# Designing a nanobody against tryptophan synthase alpha chain

The target is a bacterial tryptophan synthase alpha chain, part of the enzyme that makes tryptophan.

Target sequence: MTDQNNSQHATRNTQHPTPNSPHSKKLNIYFTAGIPKLEDTPEIMKLIQHSGAQIMEIGMPYSDPVADGPVIQKAHEIALKNGMTIARLFSQLKSVKDEIKIPIVLMGYINPILSFGFEEFCKECKDSGVSGLIIPDLPPIEFEKNYGKILGKFGLNFIFLVTPETPDERIKYLDSLSSGFLYAVSSSSTTGNNAKEINNEEYLQRLADLNLKNPVMVGFGIKNKSDFEKVTEKAAGGIIGTAFVNILLENKDWATKGESFIRSIIN

The binder is a 117-residue nanobody with three binding loops, CDR1 to CDR3.

Starting sequence: QVQLQESGGGLVQPGGSLRLSCAASGSISSIYNVGWYRQAPGKQREPVAISYGDEFTKYAEPVKGRFTISRDNAQNKVYLQMNSLKPEDTAVYYCWLYSVLRQRESWGQGTQVTVSS

This is the structural model for those sequences.
Amino acid sequence: MTDQNNSQHATRNTQHPTPNSPHSKKLNIYFTAGIPKLEDTPEIMKLIQHSGAQIMEIGMPYSDPVADGPVIQKAHEIALKNGMTIARLFSQLKSVKDEIKIPIVLMGYINPILSFGFEEFCKECKDSGVSGLIIPDLPPIEFEKNYGKILGKFGLNFIFLVTPETPDERIKYLDSLSSGFLYAVSSSSTTGNNAKEINNEEYLQRLADLNLKNPVMVGFGIKNKSDFEKVTEKAAGGIIGTAFVNILLENKDWATKGESFIRSIIN
Amino acid sequence: QVQLQESGGGLVQPGGSLRLSCAASGSISSIYNVGWYRQAPGKQREPVAISYGDEFTKYAEPVKGRFTISRDNAQNKVYLQMNSLKPEDTAVYYCWLYSVLRQRESWGQGTQVTVSS
């Protein structure tokens, strides 16, 4: 992100996910650390970057990942069985720090982070080249009163989630606390039909009409290039997790299949 | 939306105890974060006790050792046991919860606690 100081060098201490491409729609690829095998995480990171994604999001596995859908919940289970921990993830991130140039966002749940020590966790994020955090179970009021200052001390962006049911006033409030981007998720309670597609289009239009501070990244409804192009008509980019995680869980030539998948979205 | 209704406030002498109860209109078994906030006259609403699931509870410094948050998921209730009350604890106390799935907080209407001799 550019900071405002000097006409030649507008940089800030606070890092946030930025694209490498000046005017492209942004593709964020999510995966859960520690799948398919514990040691694969650094190679998956390099694959995501090489394949042309602009941001990567890495899930820290947890035993009760209530904000995630069934595929990603299964990935958490497998990663924990493989022995993935926050400490091991930091070691892996440091091992590739100089090779990874695109922003890294960690996604995780508050209890393991508190067990690690919140301030120590933020320090390790900075030391490992992490740009920002998604903690879906950290309440915004607690972020505002306490944890946000700690994150700011280490220059870390924080990304809040919004849903179709979130009122406009609350969307604006969450946006005001967010940095990097605002994460638009879908409702998990629908049984699905054509009305679901109409509701999603109205939802994205509503977000676009609010003139929010942060770019909106859409984390649902993207299976192919056509979906990505449709979503990015009204949003700054898209986040793909389930489809990519499925490739990793199938564990059959995931490097070739993963690269082909990512390139099929952006090319 | 879960609706929250507090009870158990009132007037109490310094050194006394009160137990606040908060009834939720729906199931809270899937609600990870529950808590209590308070607002004294002329002051901003501040956290008192926040439970982050079963593993972590954060108490405001002035109430540590005196207040205890608990919950009963079967009855959809959240409690605040307040012991050794001080005049400084006088405030409206608000029940609060945070739904991760909805990314949304719910607040009760508040219950007045007055600590006065």

The site includes target loop residues D64, V66, A67, P136 to P139 and E165 to P167, with helical residues such as N111, L114, P140 to E142 and R170. Numbering runs sequentially along each chain rather than by an antibody scheme.

Every structure and outcome here is computed, and none is measured. Each trial mutates the incumbent, the best design so far, and is compared with it.

## Trial 1

What does L to R at position 101 do? This CDR3 leucine only grazes the target's V66 and T163.

Predicted affinity is essentially unchanged, and the starting design stays. The arginine hydrogen-bonds to the backbone of V66, but binder Q103 loses its packing on T163, which may cancel any benefit.

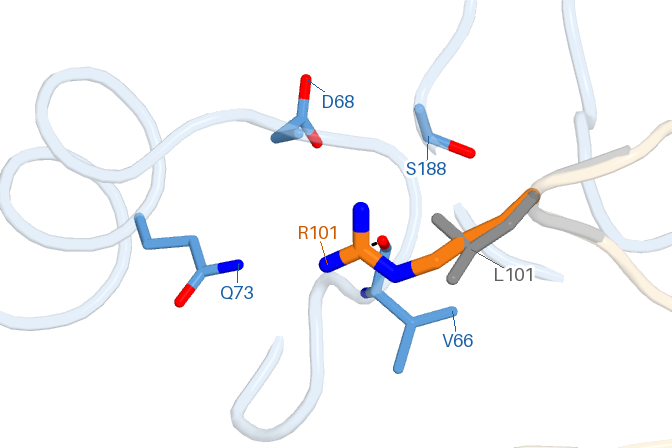
L to R at position 101 near target V66 and D68, with the old side chain gray, the new one orange and target residues blue. Each close-up shows one of several predicted models, with close polar atoms joined by dashes; the text counts only contacts that most of the models share.

## Trial 2

What follows from V to L at position 100? This CDR3 valine rests against target V66, A67, P136 and D137.

The modelled interface deteriorates, so valine stays. The variant has no reliable docked position. Leucine is also hydrophobic but reaches farther, which suggests a space suited to a compact side chain.

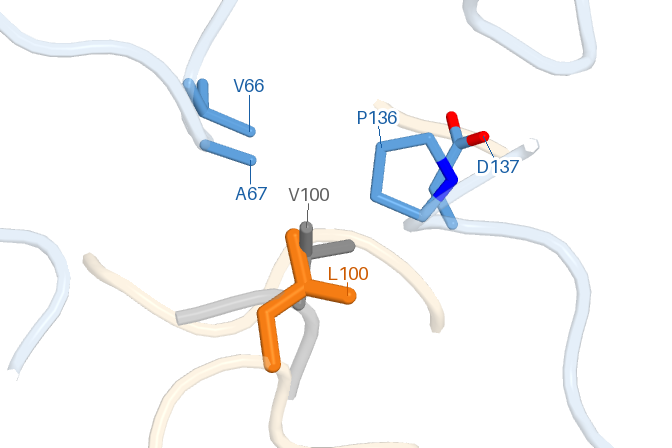
V to L at position 100, with target V66, A67, P136 and D137.

## Trial 3

How does CDR3 respond to Y to F at position 98, V to F at 100 and Q to S at 103? Y98 lies on target P139 and P140, and V100 sits between V66 and P136. Q103 hydrogen-bonds with target P136 and R170 and packs against L161 and T163.

The variant scores far below the incumbent and cannot be placed with confidence. Phenylalanine may crowd position 100, and serine lacks glutamine's reach, but their effects cannot be separated.

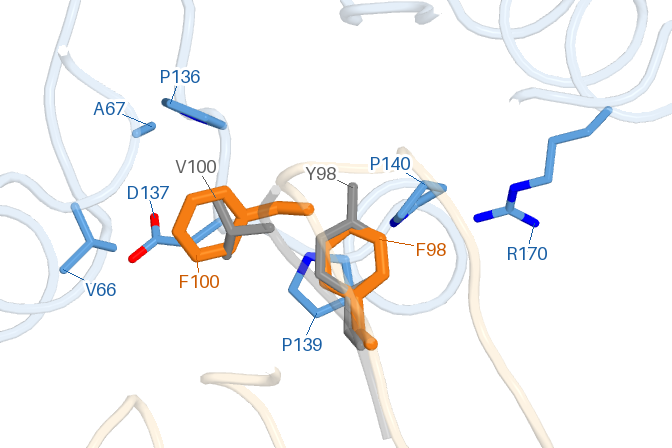
V to F at position 100 and Y to F at 98, with target V66, P136, P139 and P140.

## Trial 4

What comes of Y to D at position 32, Y to E at 98 and R to L at 104? In CDR1, Y32 hydrogen-bonds to target Y62 and N111. In CDR3, Y98 covers target P139 and P140, while R104 touches P167.

The predicted loss is large, and the set is dropped. No dependable complex emerges. One possible cause is that two aromatic rings give way to negative charges near the target's acidic D64 and D137.

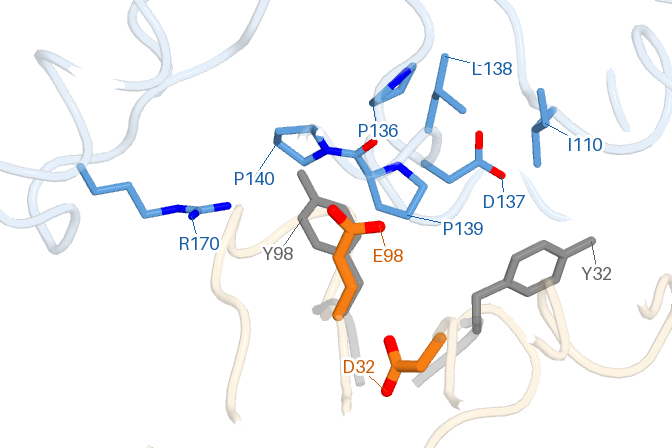
Y to E at position 98 and Y to D at 32, overlaid on the earlier pose near target D137, P139 and P140.

## Trial 5

What happens with Y to L at position 98, V to Y at 100 and L to Y at 101? These CDR3 residues respectively cover target P139 and P140, nestle between V66 and P136, and brush V66 and T163.

Predicted affinity falls sharply, leaving the incumbent in place. The docking is uncertain, though excess bulk at position 100 would fit trial 2, and position 98 also loses its ring.

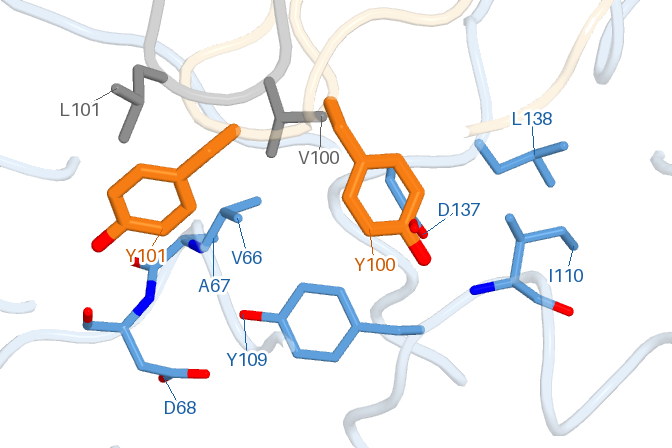
L to Y at position 101 and V to Y at 100, overlaid on the earlier pose near target V66, A67 and D137.

## Trial 6

Where do Y to E at position 52, Y to K at 98 and V to I at 100 lead? CDR2's Y52 packs against target L114 and hydrogen-bonds with N111 and E142. Y98 and V100 meet the target's P136 to P140 stretch.

This combination is predicted to weaken binding greatly and is discarded. Its position on the target is unresolved. Glutamate could repel E142, and lysine offers the prolines no flat face, but neither is tested alone.

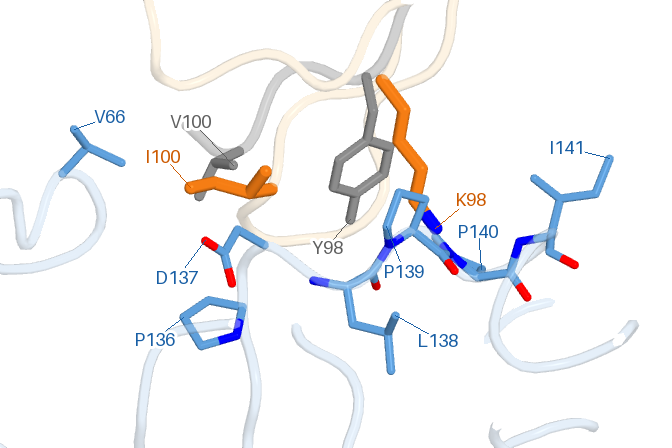
V to I at position 100 and Y to K at 98, overlaid on the earlier pose near target V66, P136 and P139.

## Trial 7

What is the effect of F to M at position 56? This CDR2 ring leans on target N111, L114 and S115.

The variant scores level with the incumbent, which stays. Methionine keeps only the L114 contact, while binder Y32 gains packing on V66. A flexible hydrophobic side chain apparently suffices here.

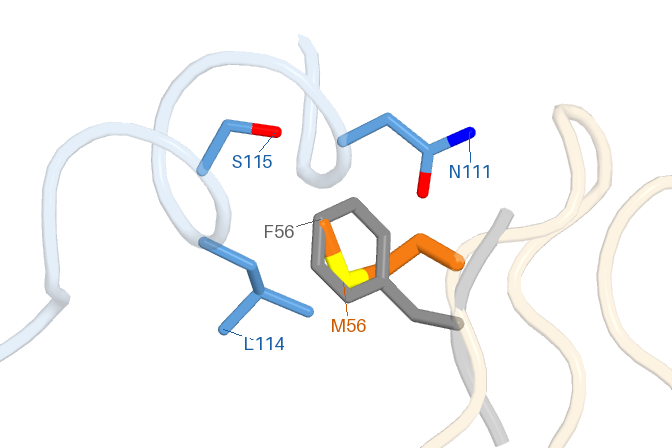
F to M at position 56, with target N111, L114 and S115.

## Trial 8

How do L to I at position 101, Q to W at 103 and R to F at 104 fare? Within CDR3, L101 skims target V66 and T163, Q103 bonds to P136 and R170, and R104 meets P167.

The modelled interface deteriorates severely, and none is kept. No trustworthy arrangement is found. Tryptophan may be too bulky for glutamine's place, although the other mutations could contribute.

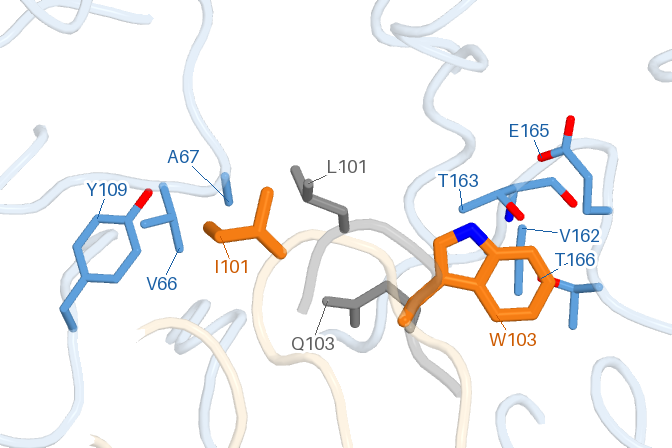
Q to W at position 103 and L to I at 101, overlaid on the earlier pose near target V66, T163 and E165.

## Trial 9

What results from Y to K at position 32, S to D at 99 and R to L at 104? Y32 bonds to target Y62 and N111, CDR3's S99 has no consistent partner, and R104 rests on P167.

Predicted affinity rises, and this variant becomes the incumbent. K32 forms a salt bridge with target D64, L104 keeps the P167 contact, and D99 remains unengaged. Binder Y98 gains a hydrogen bond to the P136 backbone, while Y52 loses its bond to E142. Charge pairing may help, but no single mutation can take the credit.

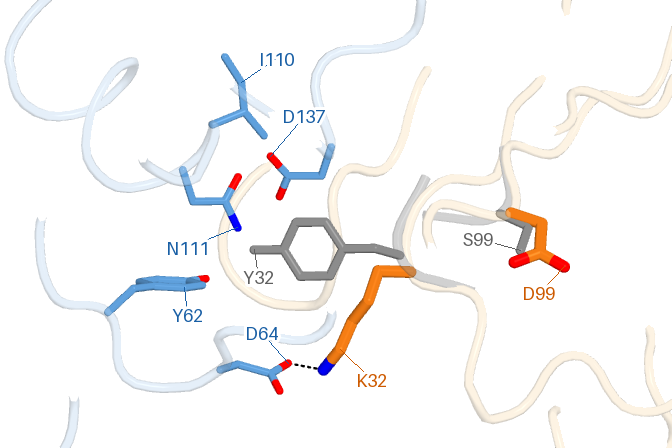
Y to K at position 32 and S to D at 99, with target Y62, D64 and N111.

## Trial 10

What do K to V at position 32, R to W at 102 and L to F at 104 bring? K32 pairs with target D64, and L104 touches P167. CDR3's R102 pairs with E165 and bonds through its backbone to T163 and T166.

They bring a large predicted loss and are discarded. Without a credible docked structure the cause is unclear, though two large rings might distort CDR3.

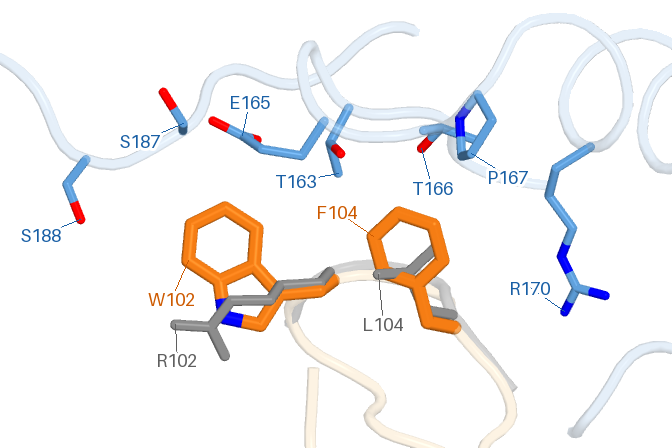
R to W at position 102 and L to F at 104, with target T163, E165 and P167.

## Trial 11

What changes with I to S at position 31, D to G at 54 and L to R at 101? Neither CDR1's I31 nor CDR2's D54 has a lasting target contact, and L101 only brushes V66, A67 and T163.

The modelled interface improves, and all three carry forward. S31 packs against target V66, R101 bonds to its backbone, and G54 lies just within reach of D64. Binder K32 loses its salt bridge, so that pairing appears dispensable. Removing an acid near D64 may ease repulsion. The arginine alone made no difference in trial 1, hinting that its companions or context matter.

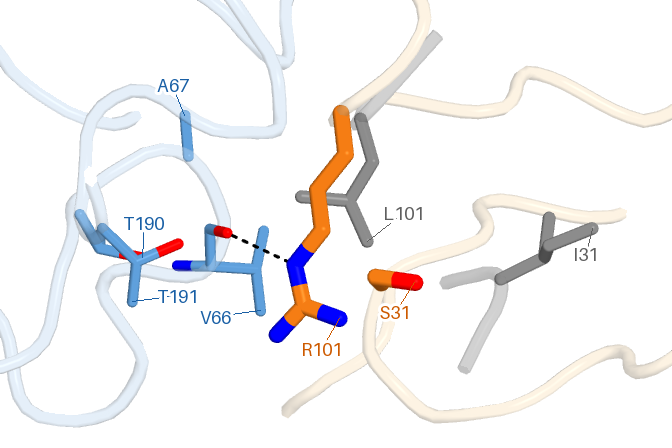
L to R at position 101 and I to S at 31, with target V66 and A67.

## Trial 12

What does E to N at position 105 change? This CDR3 glutamate packs against target R170 and forms a salt bridge with it.

The variant scores below the incumbent, so glutamate stays. Asparagine still hydrogen-bonds to R170, but it is shorter and uncharged, and the lost attraction probably explains the decline.

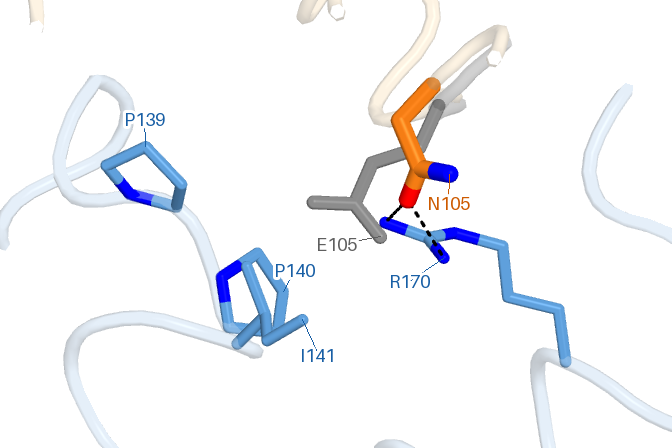
E to N at position 105, with target R170 and P140.

## Trial 13

How does G to S at position 53 play out? This CDR2 glycine makes only glancing contact with target D64.

Predicted affinity holds steady, and glycine is retained. Serine lightly touches D64 and V66, apparently fitting without adding much.

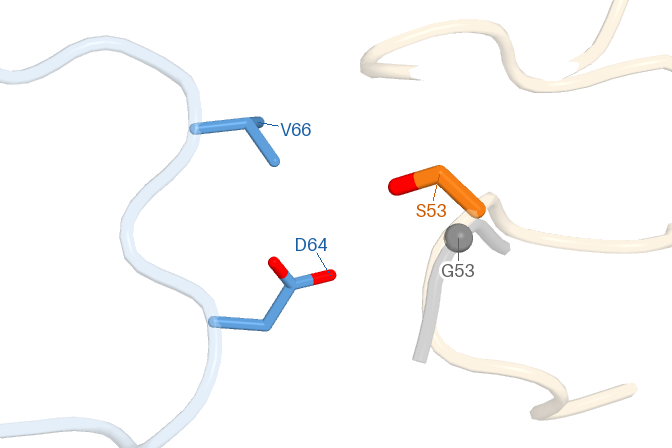
G to S at position 53, with target D64 and V66.

## Trial 14

What happens after Y to I at position 52, K to M at 58 and Y to N at 98? In CDR2, Y52 now touches target I110, and K58 touches L114. Y98 bonds to the P136 backbone and covers D137, P139 and P140.

The set is predicted to weaken binding substantially and is dropped. I52 packs against target I110 and D137, M58 against Y147, and N98 hydrogen-bonds to R170. Losing the ring's broad contact with the prolines is a plausible cause, though it is not isolated.

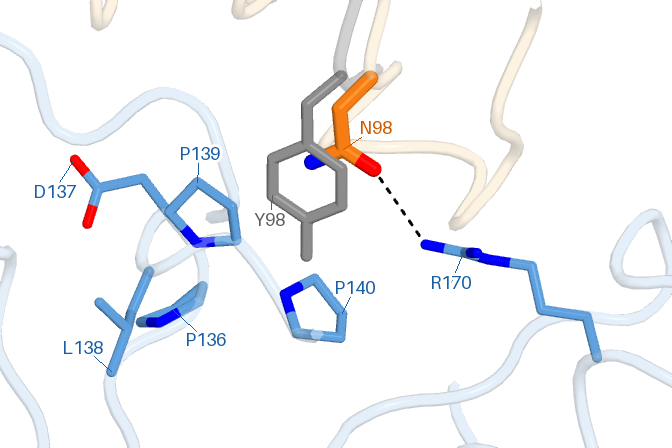
Y to N at position 98, with target P136, P139, P140 and R170.

## Trial 15

What comes of N to V at position 33? This CDR1 asparagine hydrogen-bonds to the backbone of target D137.

The result is a predicted gain, making this the incumbent. Valine only grazes D137 and P139, but binder Y52 now packs against P139 and W96 against I141, while some contacts with E142 and L114 disappear. A small nonpolar residue may let its aromatic neighbours settle onto this hydrophobic patch.

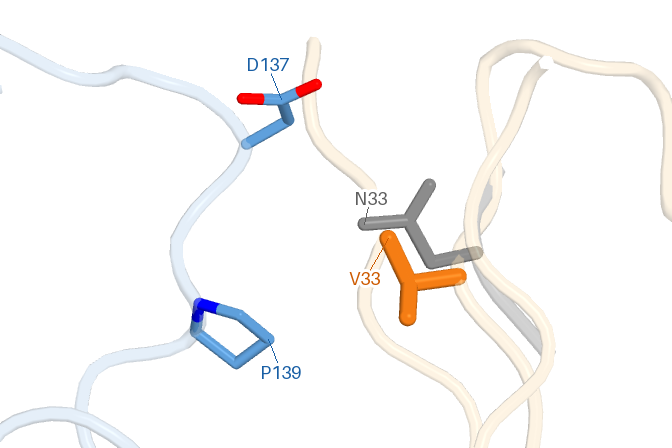
N to V at position 33, with target D137 and P139.

## Trial 16

What does R to D at position 102 do? The CDR3 arginine lies against target E165 in a salt bridge.

The modelled interface is neither better nor worse, and arginine stays. Aspartate merely brushes T163 and T166, while binder V33 gains packing on P139. The salt bridge seems to contribute little overall.

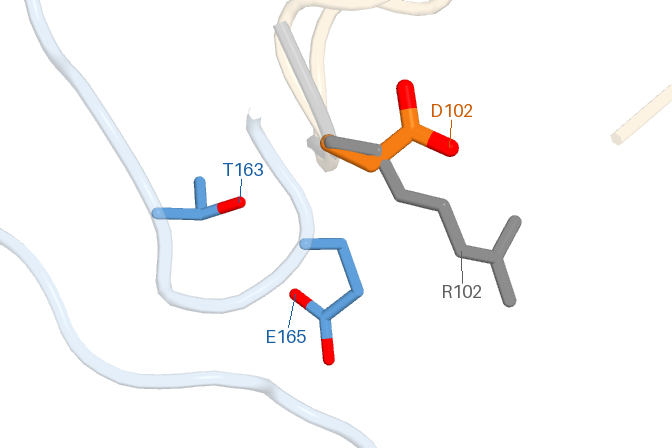
R to D at position 102, with target T163 and E165.

## Trial 17

How does Y to I at position 52 fare alone? This CDR2 tyrosine packs against target I110 and P139.

It scores about even with the incumbent, which is retained. Isoleucine keeps the I110 contact and bonds through its backbone to N111. Binder V33 takes up P139 and K58 pairs with E142, perhaps compensating. This points to position 58 or 98 in trial 14, though the background differs.

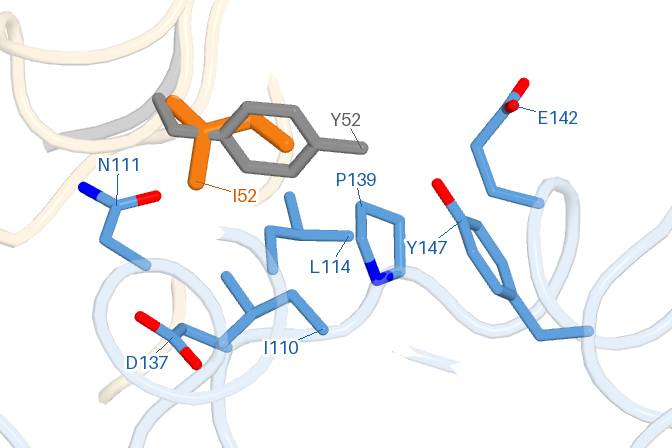
Y to I at position 52, with target I110, N111 and P139.

## What this target wants from a binder

The overall best is the design from trial 15, which has a confidently modelled interface and scores far above the start. It carries S31, K32, V33, G54, D99, R101 and L104.

Final sequence: QVQLQESGGGLVQPGGSLRLSCAASGSISSSKVVGWYRQAPGKQREPVAISYGGEFTKYAEPVKGRFTISRDNAQNKVYLQMNSLKPEDTAVYYCWLYDVRRQLESWGQGTQVTVSS

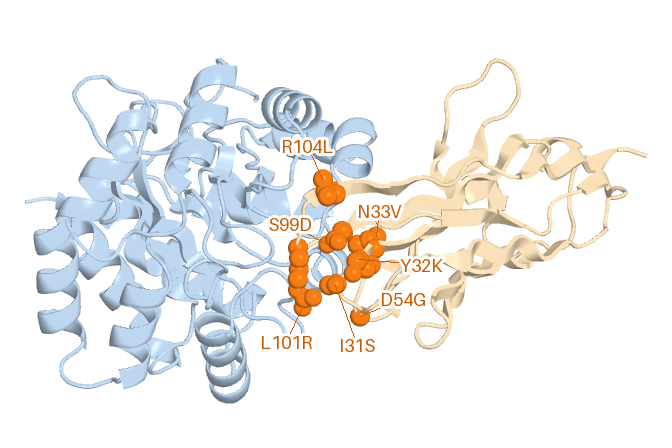
The final complex, with the target pale blue, the binder pale orange and side chains that differ from the start as orange spheres.

The predictions favor aromatic cover for the target's P139, P140 and I141, supplied by binder Y98 and W96 with framework Y37 and W107. Every variant replacing Y98 fares much worse, although each has other mutations too. Nearby, position 33 does better with valine than asparagine.

Along CDR3, they favor compact valine at 100, between target V66 and P136, and glutamate at 105, opposite R170. Glutamine at 103, which reaches the P136 backbone, also seems worth keeping, though it is never changed alone. Binder positions 52 and 56 each accept a nonaromatic hydrophobic residue, and 53, 101 and 102 also show some freedom.

The predictions argue against enlarging position 100, removing the charge at 105, or adding several bulky rings to CDR3. With less certainty, they discourage acidic side chains facing target D64, D137 or E142.